# Mutating an antibody Fv against a FliN-like domain protein

The target was a flagellar motor switch protein FliN-like C-terminal domain-containing protein from Sphingomonadales.

Target sequence: MSANRIRVSGQLSLGSRGLTLRTEDALWIIESDEPVDRFVGDEVIVEGNVIGLDRLRADWIGSTGEHAQGA

Starting Fv: VH: EVQLVQSGAEVKKPGSSVKVSCKASGGTFSDSYISWVRQAPGQGLEWMGAIDLFYGTTNYAQKFQGRVTITADESTSTAYMELSSLRSEDTAVYYCARLGEKYDPGEYWGQGTLVTVSS VL: NFMLTQPHSVSESPGKTVTISCTRSSGKIKIFFVQWYQQRPGSAPTTVIYENTNRSSGVPDRFSGSIDSSSNSASLTISGLKTEDEADYYCQSPDWDPPAEIFGGGTKLTVL

Co-folded model of the target and the binder:
């Protein structure tokens, strides 16, 4: 596991800089190779690596209101 | 705190080009997203394009594609917008705007640059 | 791209409440952030609301933003109107097909 790996939750939306996650204390710009359209507009949990001042490279995204889908 | 200071007013002839500068202070310039918006006299705000300095990418409004070029110089923390083939209808106030960062999430606007295109 | 439609003008008396609407013509408004800008005559715009509902630093809490998914619209509500609130107000939201920043046509608020 990378030393800069974090887990955060918040509202996933689309902003001027692309996919964003509004957490309690920050706005994160999210990079994801996988389609995440089904999560946009929802409260989510994002796990990934910090890659910039306010940027995360996500390798897992799941809904906070239900179990993670799949493995 | 982020501040944006733009270059001064310009008077241009039709067919020429103009390059407006936007010097940023405060914040981290290399992670900046800087947008350019214009406002013709008595009219609303019109987006021209933007540069995302983290990725080094630009996007332009379809109306201005081919006439607008947005660049930045990280060593001087300055963004530029160049509009070519000027027409009288390009007379407007040109603004730069910078999206805030996670520690100051607001959006900041420059003071505006009047460009007058007249023969 | 889509359009954001605002009323051309609104007016109300000091101390009262006004709501300025911003309706998105296509795509779900709740998916994309909405910003609100205030522009006084002769001045640059300033941001009053960002990310749908958040007030920019220094903006009084009598300014509030909201989203209504059923009408596909955003609203800026100003309570306790003051004469200093007289300005033009613009909503803005991004698009990604293709990438663009879309502005509403603006609303002139008159406080009488």

The site centred on the target's strand and loop from Ser13 to Gly18. VL Ile31 and VL Phe33 hydrogen-bonded to target Leu14, backbone to backbone, while VH Tyr33, VH Leu99 and VL Trp96 lay against target Arg17. On the flanks, VL Glu51 formed a salt bridge with target Arg22, VH Asp52 formed another with target Arg55, and VH Tyr55 hydrogen-bonded to target Glu31.

Numbering is sequential along each chain. Antibody residues carry VH or VL, and unprefixed residues belong to the target. Every structure and every effect on binding was computed by a prediction model, and none was measured.

## Round 1: VH Y33S and VL P94H

Together, VH Y33S and VL P94H ranked far lower than the starting baseline. VH Tyr33 had rested against Ser16 and Arg17, and VL Pro94 against Gly15, so both mutations altered residues facing the central loop. The variant could not be placed reliably on the target, leaving its contacts and each mutation's share of the loss unknown.

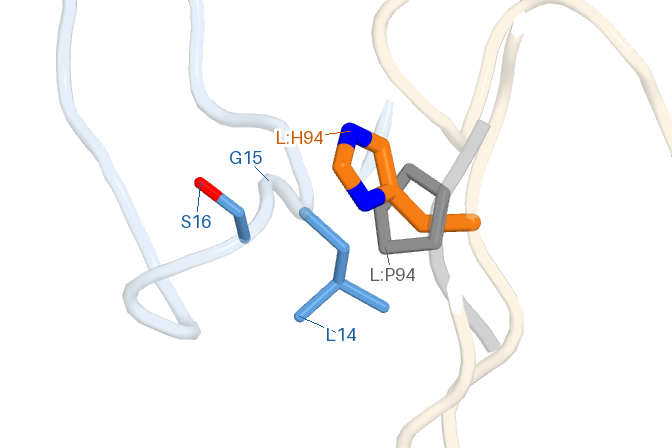
VL P94H beside Leu14, Gly15 and Ser16, with the old side chain gray, the new one orange and target residues blue. The close-ups each come from a single predicted structure, whose polar contacts are dashed; the discussion ignores those that don't recur across predictions.

## Round 2: VH D31Y

VH D31Y, in CDR-H1, came out ahead in the prediction and became the baseline. The aspartate had only grazed Arg17, Leu53 and Arg55. Tyrosine settled against Gly52, Leu53 and Arg55 and hydrogen-bonded to the Leu53 backbone, while the VH Gly100 backbone gained a bond to Arg17. The larger ring probably covered surface that aspartate could hardly reach.

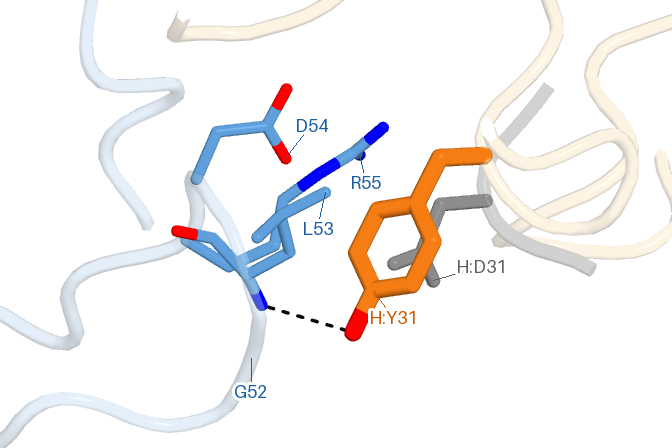
VH D31Y with target Gly52, Leu53, Asp54 and Arg55.

## Round 3: VL E101L

VL E101L was predicted to impair binding and was dropped. This CDR-L3 glutamate had hydrogen-bonded to Ser16, whereas leucine could only lean on it. The bond from VH Tyr31 to Leu53 also disappeared. A regained salt bridge between VH Asp52 and Arg55 apparently did not make up for the lost polar contacts.

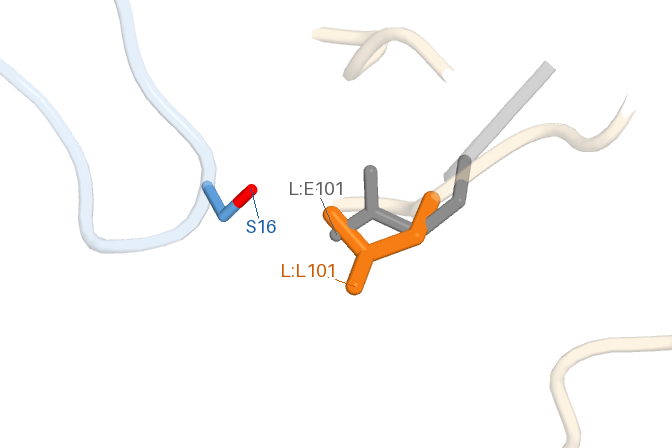
VL E101L next to target Ser16.

## Round 4: VH F54R and VL F32Y

Combining VH F54R with VL F32Y gave a poorer predicted binder, so the baseline stood. In CDR-H2, VH Phe54 had lain against Arg55. Arginine instead paired with Asp54 but brought its positive charge close to Arg17. VL Tyr32 kept the phenylalanine's contact with Leu14.

Further salt bridges appeared elsewhere, yet VH Tyr31 and VH Tyr55 lost their hydrogen bonds to Leu53 and Glu31. Repulsion and rearrangement were plausible causes, although the mutations were not tested separately.

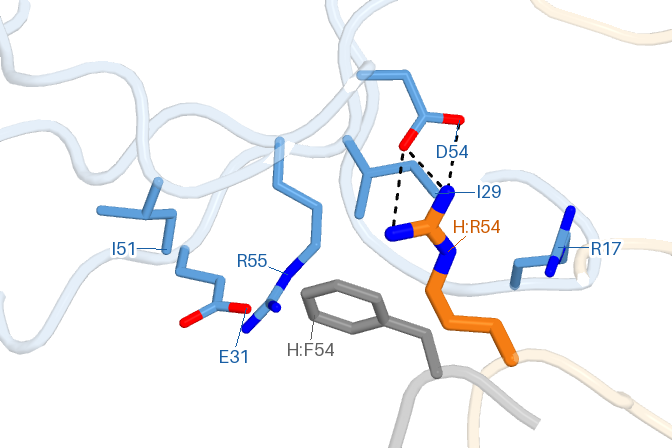
VH F54R among target residues including Arg17, Glu31, Asp54 and Arg55.

## Round 5: VH K102Y

VH K102Y ranked lower than the baseline and was set aside. The CDR-H3 lysine had contacted Ala26, Trp28 and Asp54. Tyrosine kept these and added Leu53, but its neighbours VH Glu101 and VH Tyr103 lost their hold on that leucine. The ring may have gained its contact at their expense.

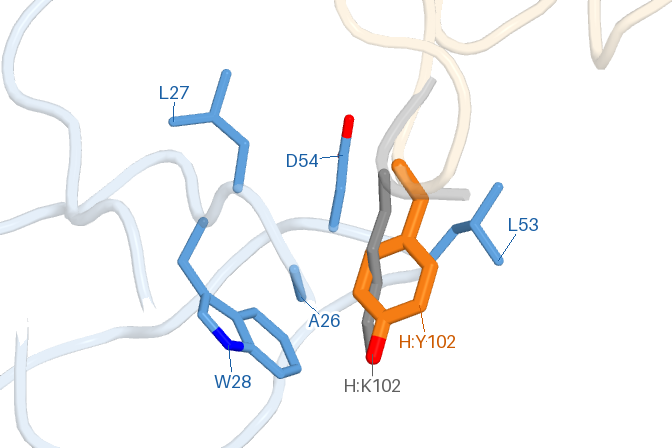
VH K102Y with target Ala26, Trp28, Leu53 and Asp54.

## Round 6: VL P94Q

With VL P94Q, the design fell behind in the prediction, and proline was retained. In the baseline, this CDR-L3 proline touched Gly15 and Ser16, while glutamine reached only Gly15. Proline's compact, rigid ring probably helped fit the antibody loop to the target's.

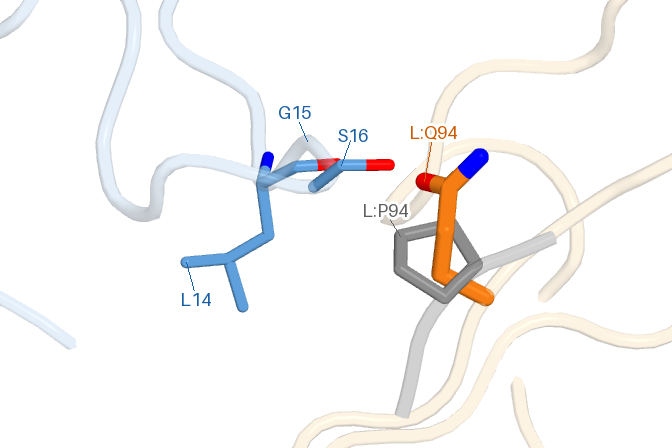
VL P94Q beside target Leu14, Gly15 and Ser16.

## Round 7: VH K102H

VH K102H made a poorer predicted binder and was not kept. Histidine preserved the lysine's contacts and added hydrogen bonding to the Leu27 backbone. However, VH Glu101 and VH Tyr103 again let go of Leu53, and VL Phe33 came away from Leu27. As with tyrosine, a ring here seemed to disturb neighbours that the flexible lysine accommodated.

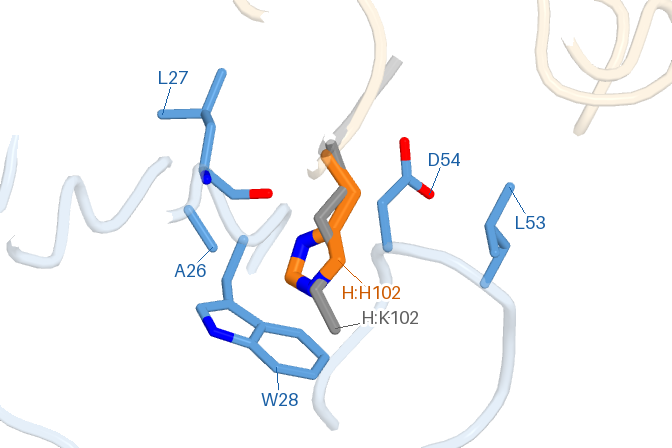
VH K102H with target Ala26, Leu27, Trp28, Leu53 and Asp54.

## Round 8: VL W96Q

VL W96Q left predicted binding about unchanged, and the baseline kept its tryptophan. That CDR-L3 residue had hydrogen-bonded to the Gly15 backbone and covered Ser16, Arg17 and Gly18. Glutamine merely brushed Leu14, while VH Lys102 picked up Leu53. The contacts did not explain why giving up so much cost so little.

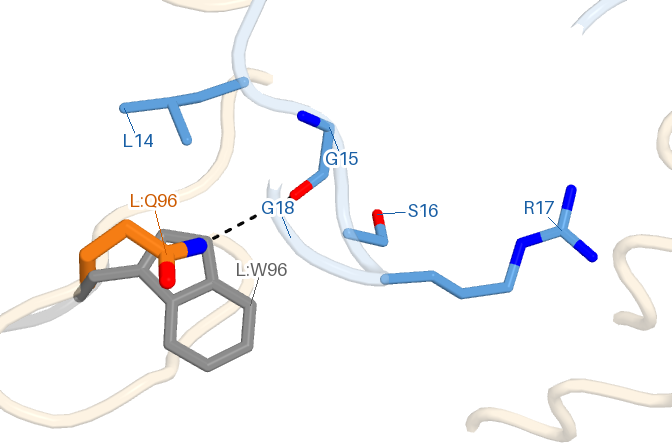
VL W96Q along the target segment from Leu14 to Gly18.

## Round 9: VL I31R

VL I31R was predicted to improve binding and joined VH D31Y in the baseline. The CDR-L1 isoleucine had packed against Leu14 and Val40. Arginine retained the Val40 contact and the backbone bond to Leu14, and added a salt bridge to Asp37, while VL Trp96 took up packing against Leu14. Its long aliphatic stem probably stood in for part of the isoleucine while delivering a charge to the acidic helix residue.

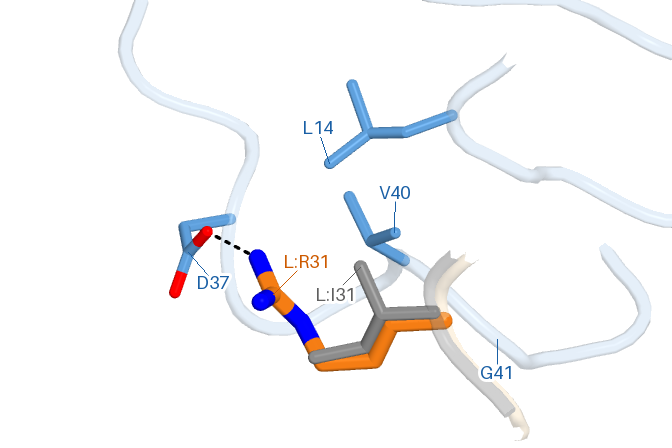
VL I31R with target Leu14, Asp37, Val40 and Gly41.

## Round 10: VH Y33H and VH Y103G

The pair VH Y33H and VH Y103G came out behind in the prediction and was discarded. VH His33 still met Ser16 and Arg17, but VH Gly103 lacked a side chain to replace the tyrosine on Leu53. VH Tyr31 also lost Arg55. Thinner packing or a looser CDR-H3 could have been responsible, though neither mutation was isolated.

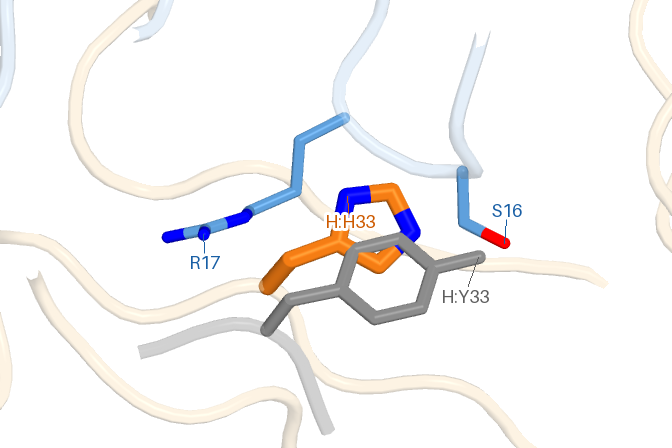
VH Y33H beside target Ser16 and Arg17.

## Round 11: VH Y33F and VL R31I

VH Y33F with the reversion VL R31I ranked lower, leaving the baseline intact. VH Phe33 maintained the contacts with Ser16 and Arg17. VL Ile31 kept its backbone bond and Val40 but surrendered the Asp37 salt bridge, and VL Trp96 left Leu14. The result was consistent with undoing round 9, so it revealed little about the missing tyrosine hydroxyl.

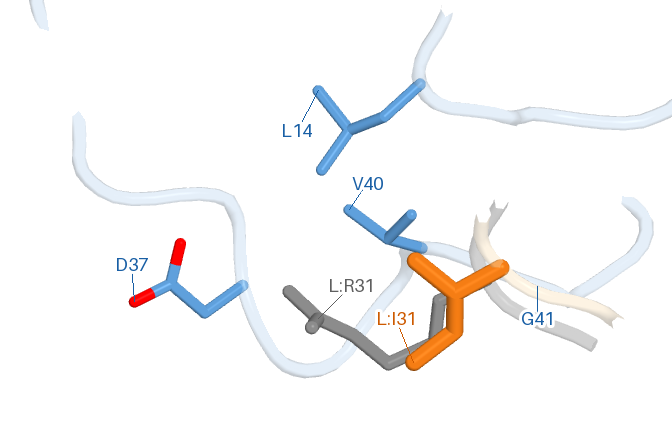
VL R31I with target Leu14, Asp37, Val40 and Gly41.

## Round 12: VH Y31K

VH Y31K produced a far poorer predicted binder, and tyrosine stayed. Lysine only skimmed Arg17, forfeiting the packing against Gly52, Leu53 and Arg55 and the bond to the Leu53 backbone. Aspartate had also engaged this patch poorly, and a positive charge near Arg17 and Arg55 may have added a further penalty.

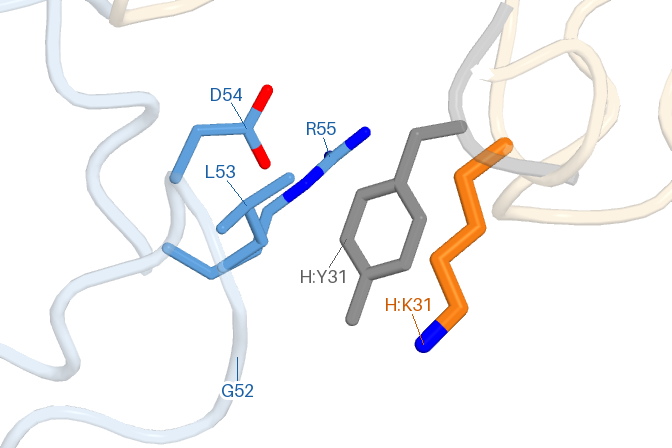
VH Y31K with target Gly52, Leu53, Asp54 and Arg55.

## Round 13: VH E101L and VL F33H

VH E101L plus VL F33H ranked higher, and both entered the baseline. VL Phe33 had touched Ser13, Thr20 and Leu27. Histidine kept the backbone bond to Leu14, nestled against Leu14, Gly15, Thr20 and Leu27, and hydrogen-bonded to Thr20.

In CDR-H3, VH Glu101 had rested on Leu53, whereas leucine made only glancing contact with Leu53 and Asp54. Meanwhile, VH Lys102 gained a bond to the Leu53 backbone. The new hydrogen bonds or the removal of a negative charge near Asp54 might have helped, but the credit could not be divided.

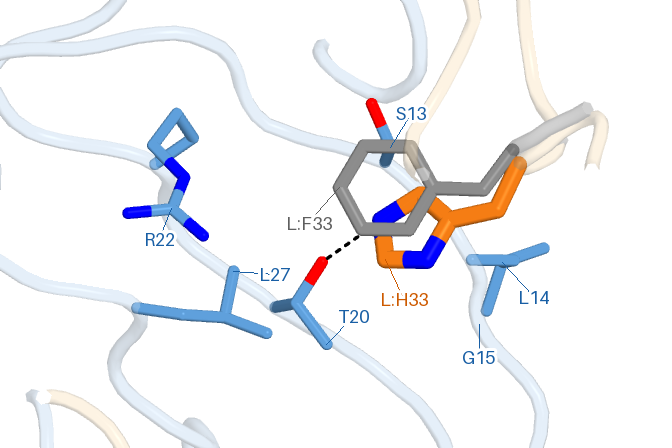
VL F33H among target Ser13, Leu14, Gly15, Thr20, Arg22 and Leu27.

## Round 14: VH L101V

VH L101V came out roughly level in the prediction and was not adopted. Valine sat against Leu53 more fully than leucine had, while VL Lys30 lost contact with Gly41. The position appeared to tolerate either aliphatic side chain.

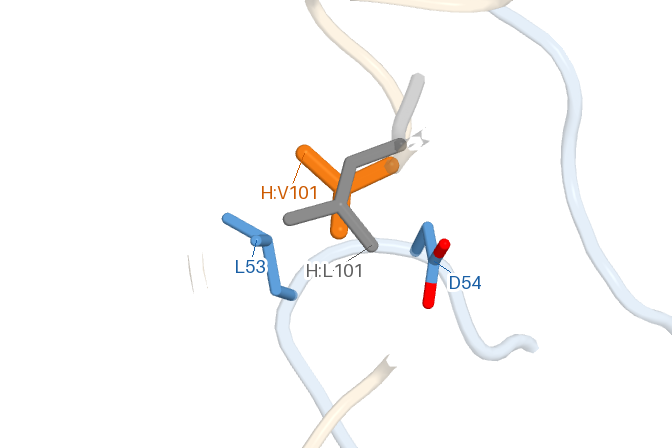
VH L101V beside target Leu53 and Asp54.

## Round 15: VL N54D

VL N54D was predicted to impair binding and was left out. The CDR-L2 asparagine had scarcely reached Arg22, and aspartate formed a salt bridge with it. VL His33 gained a bond to Ser13 but lost Leu27, which VH Lys102 picked up, and VL Lys30 lost Gly41. Since VL Glu51 already paired with Arg22, another carboxylate may not have repaid the cost of shedding its water.

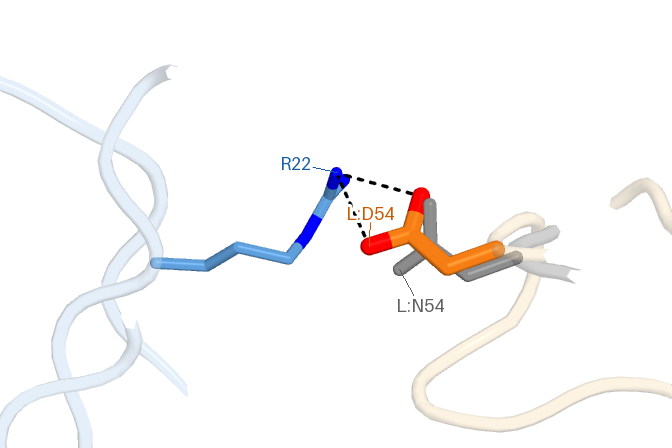
VL N54D next to target Arg22.

## The resulting design and the target's preferences

The best design was the round 13 baseline, carrying VH D31Y, VH E101L, VL I31R and VL F33H. It ranked far higher than the start, and its interface was predicted with confidence.

Final Fv: VH: EVQLVQSGAEVKKPGSSVKVSCKASGGTFSYSYISWVRQAPGQGLEWMGAIDLFYGTTNYAQKFQGRVTITADESTSTAYMELSSLRSEDTAVYYCARLGLKYDPGEYWGQGTLVTVSS VL: NFMLTQPHSVSESPGKTVTISCTRSSGKIKRFHVQWYQQRPGSAPTTVIYENTNRSSGVPDRFSGSIDSSSNSASLTISGLKTEDEADYYCQSPDWDPPAEIFGGGTKLTVL

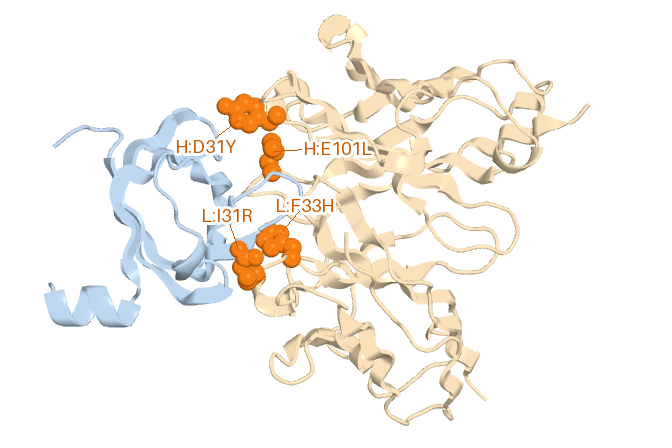
The whole final complex, with the target pale blue, the antibody pale orange and side chains that differ from the start as orange spheres.

The predictions favored a binder that held the central strand and loop while reaching the patches on either side. The clearest preferences were for tyrosine at VH 31, covering the Gly52 to Arg55 stretch, and arginine at VL 31, reaching Asp37 while its backbone bonded to Leu14. Along the loop, they favored compact VL Pro94 and a hydrogen-bond acceptor, VL Glu101, for Ser16. Histidine at VL 33 and an aliphatic residue at VH 101 were supported only as a pair. The case for keeping VH Tyr33, VH Phe54 and VH Tyr103 likewise rested on combined mutations, while VL 96 accepted glutamine as well as tryptophan.

The predictions disfavored lysine or aspartate at VH 31, rings in place of flexible VH Lys102, leucine at VL 101 and an extra acid at VL 54. A new salt bridge or hydrogen bond was no guarantee of better predicted binding, particularly when neighbouring contacts were lost along the way.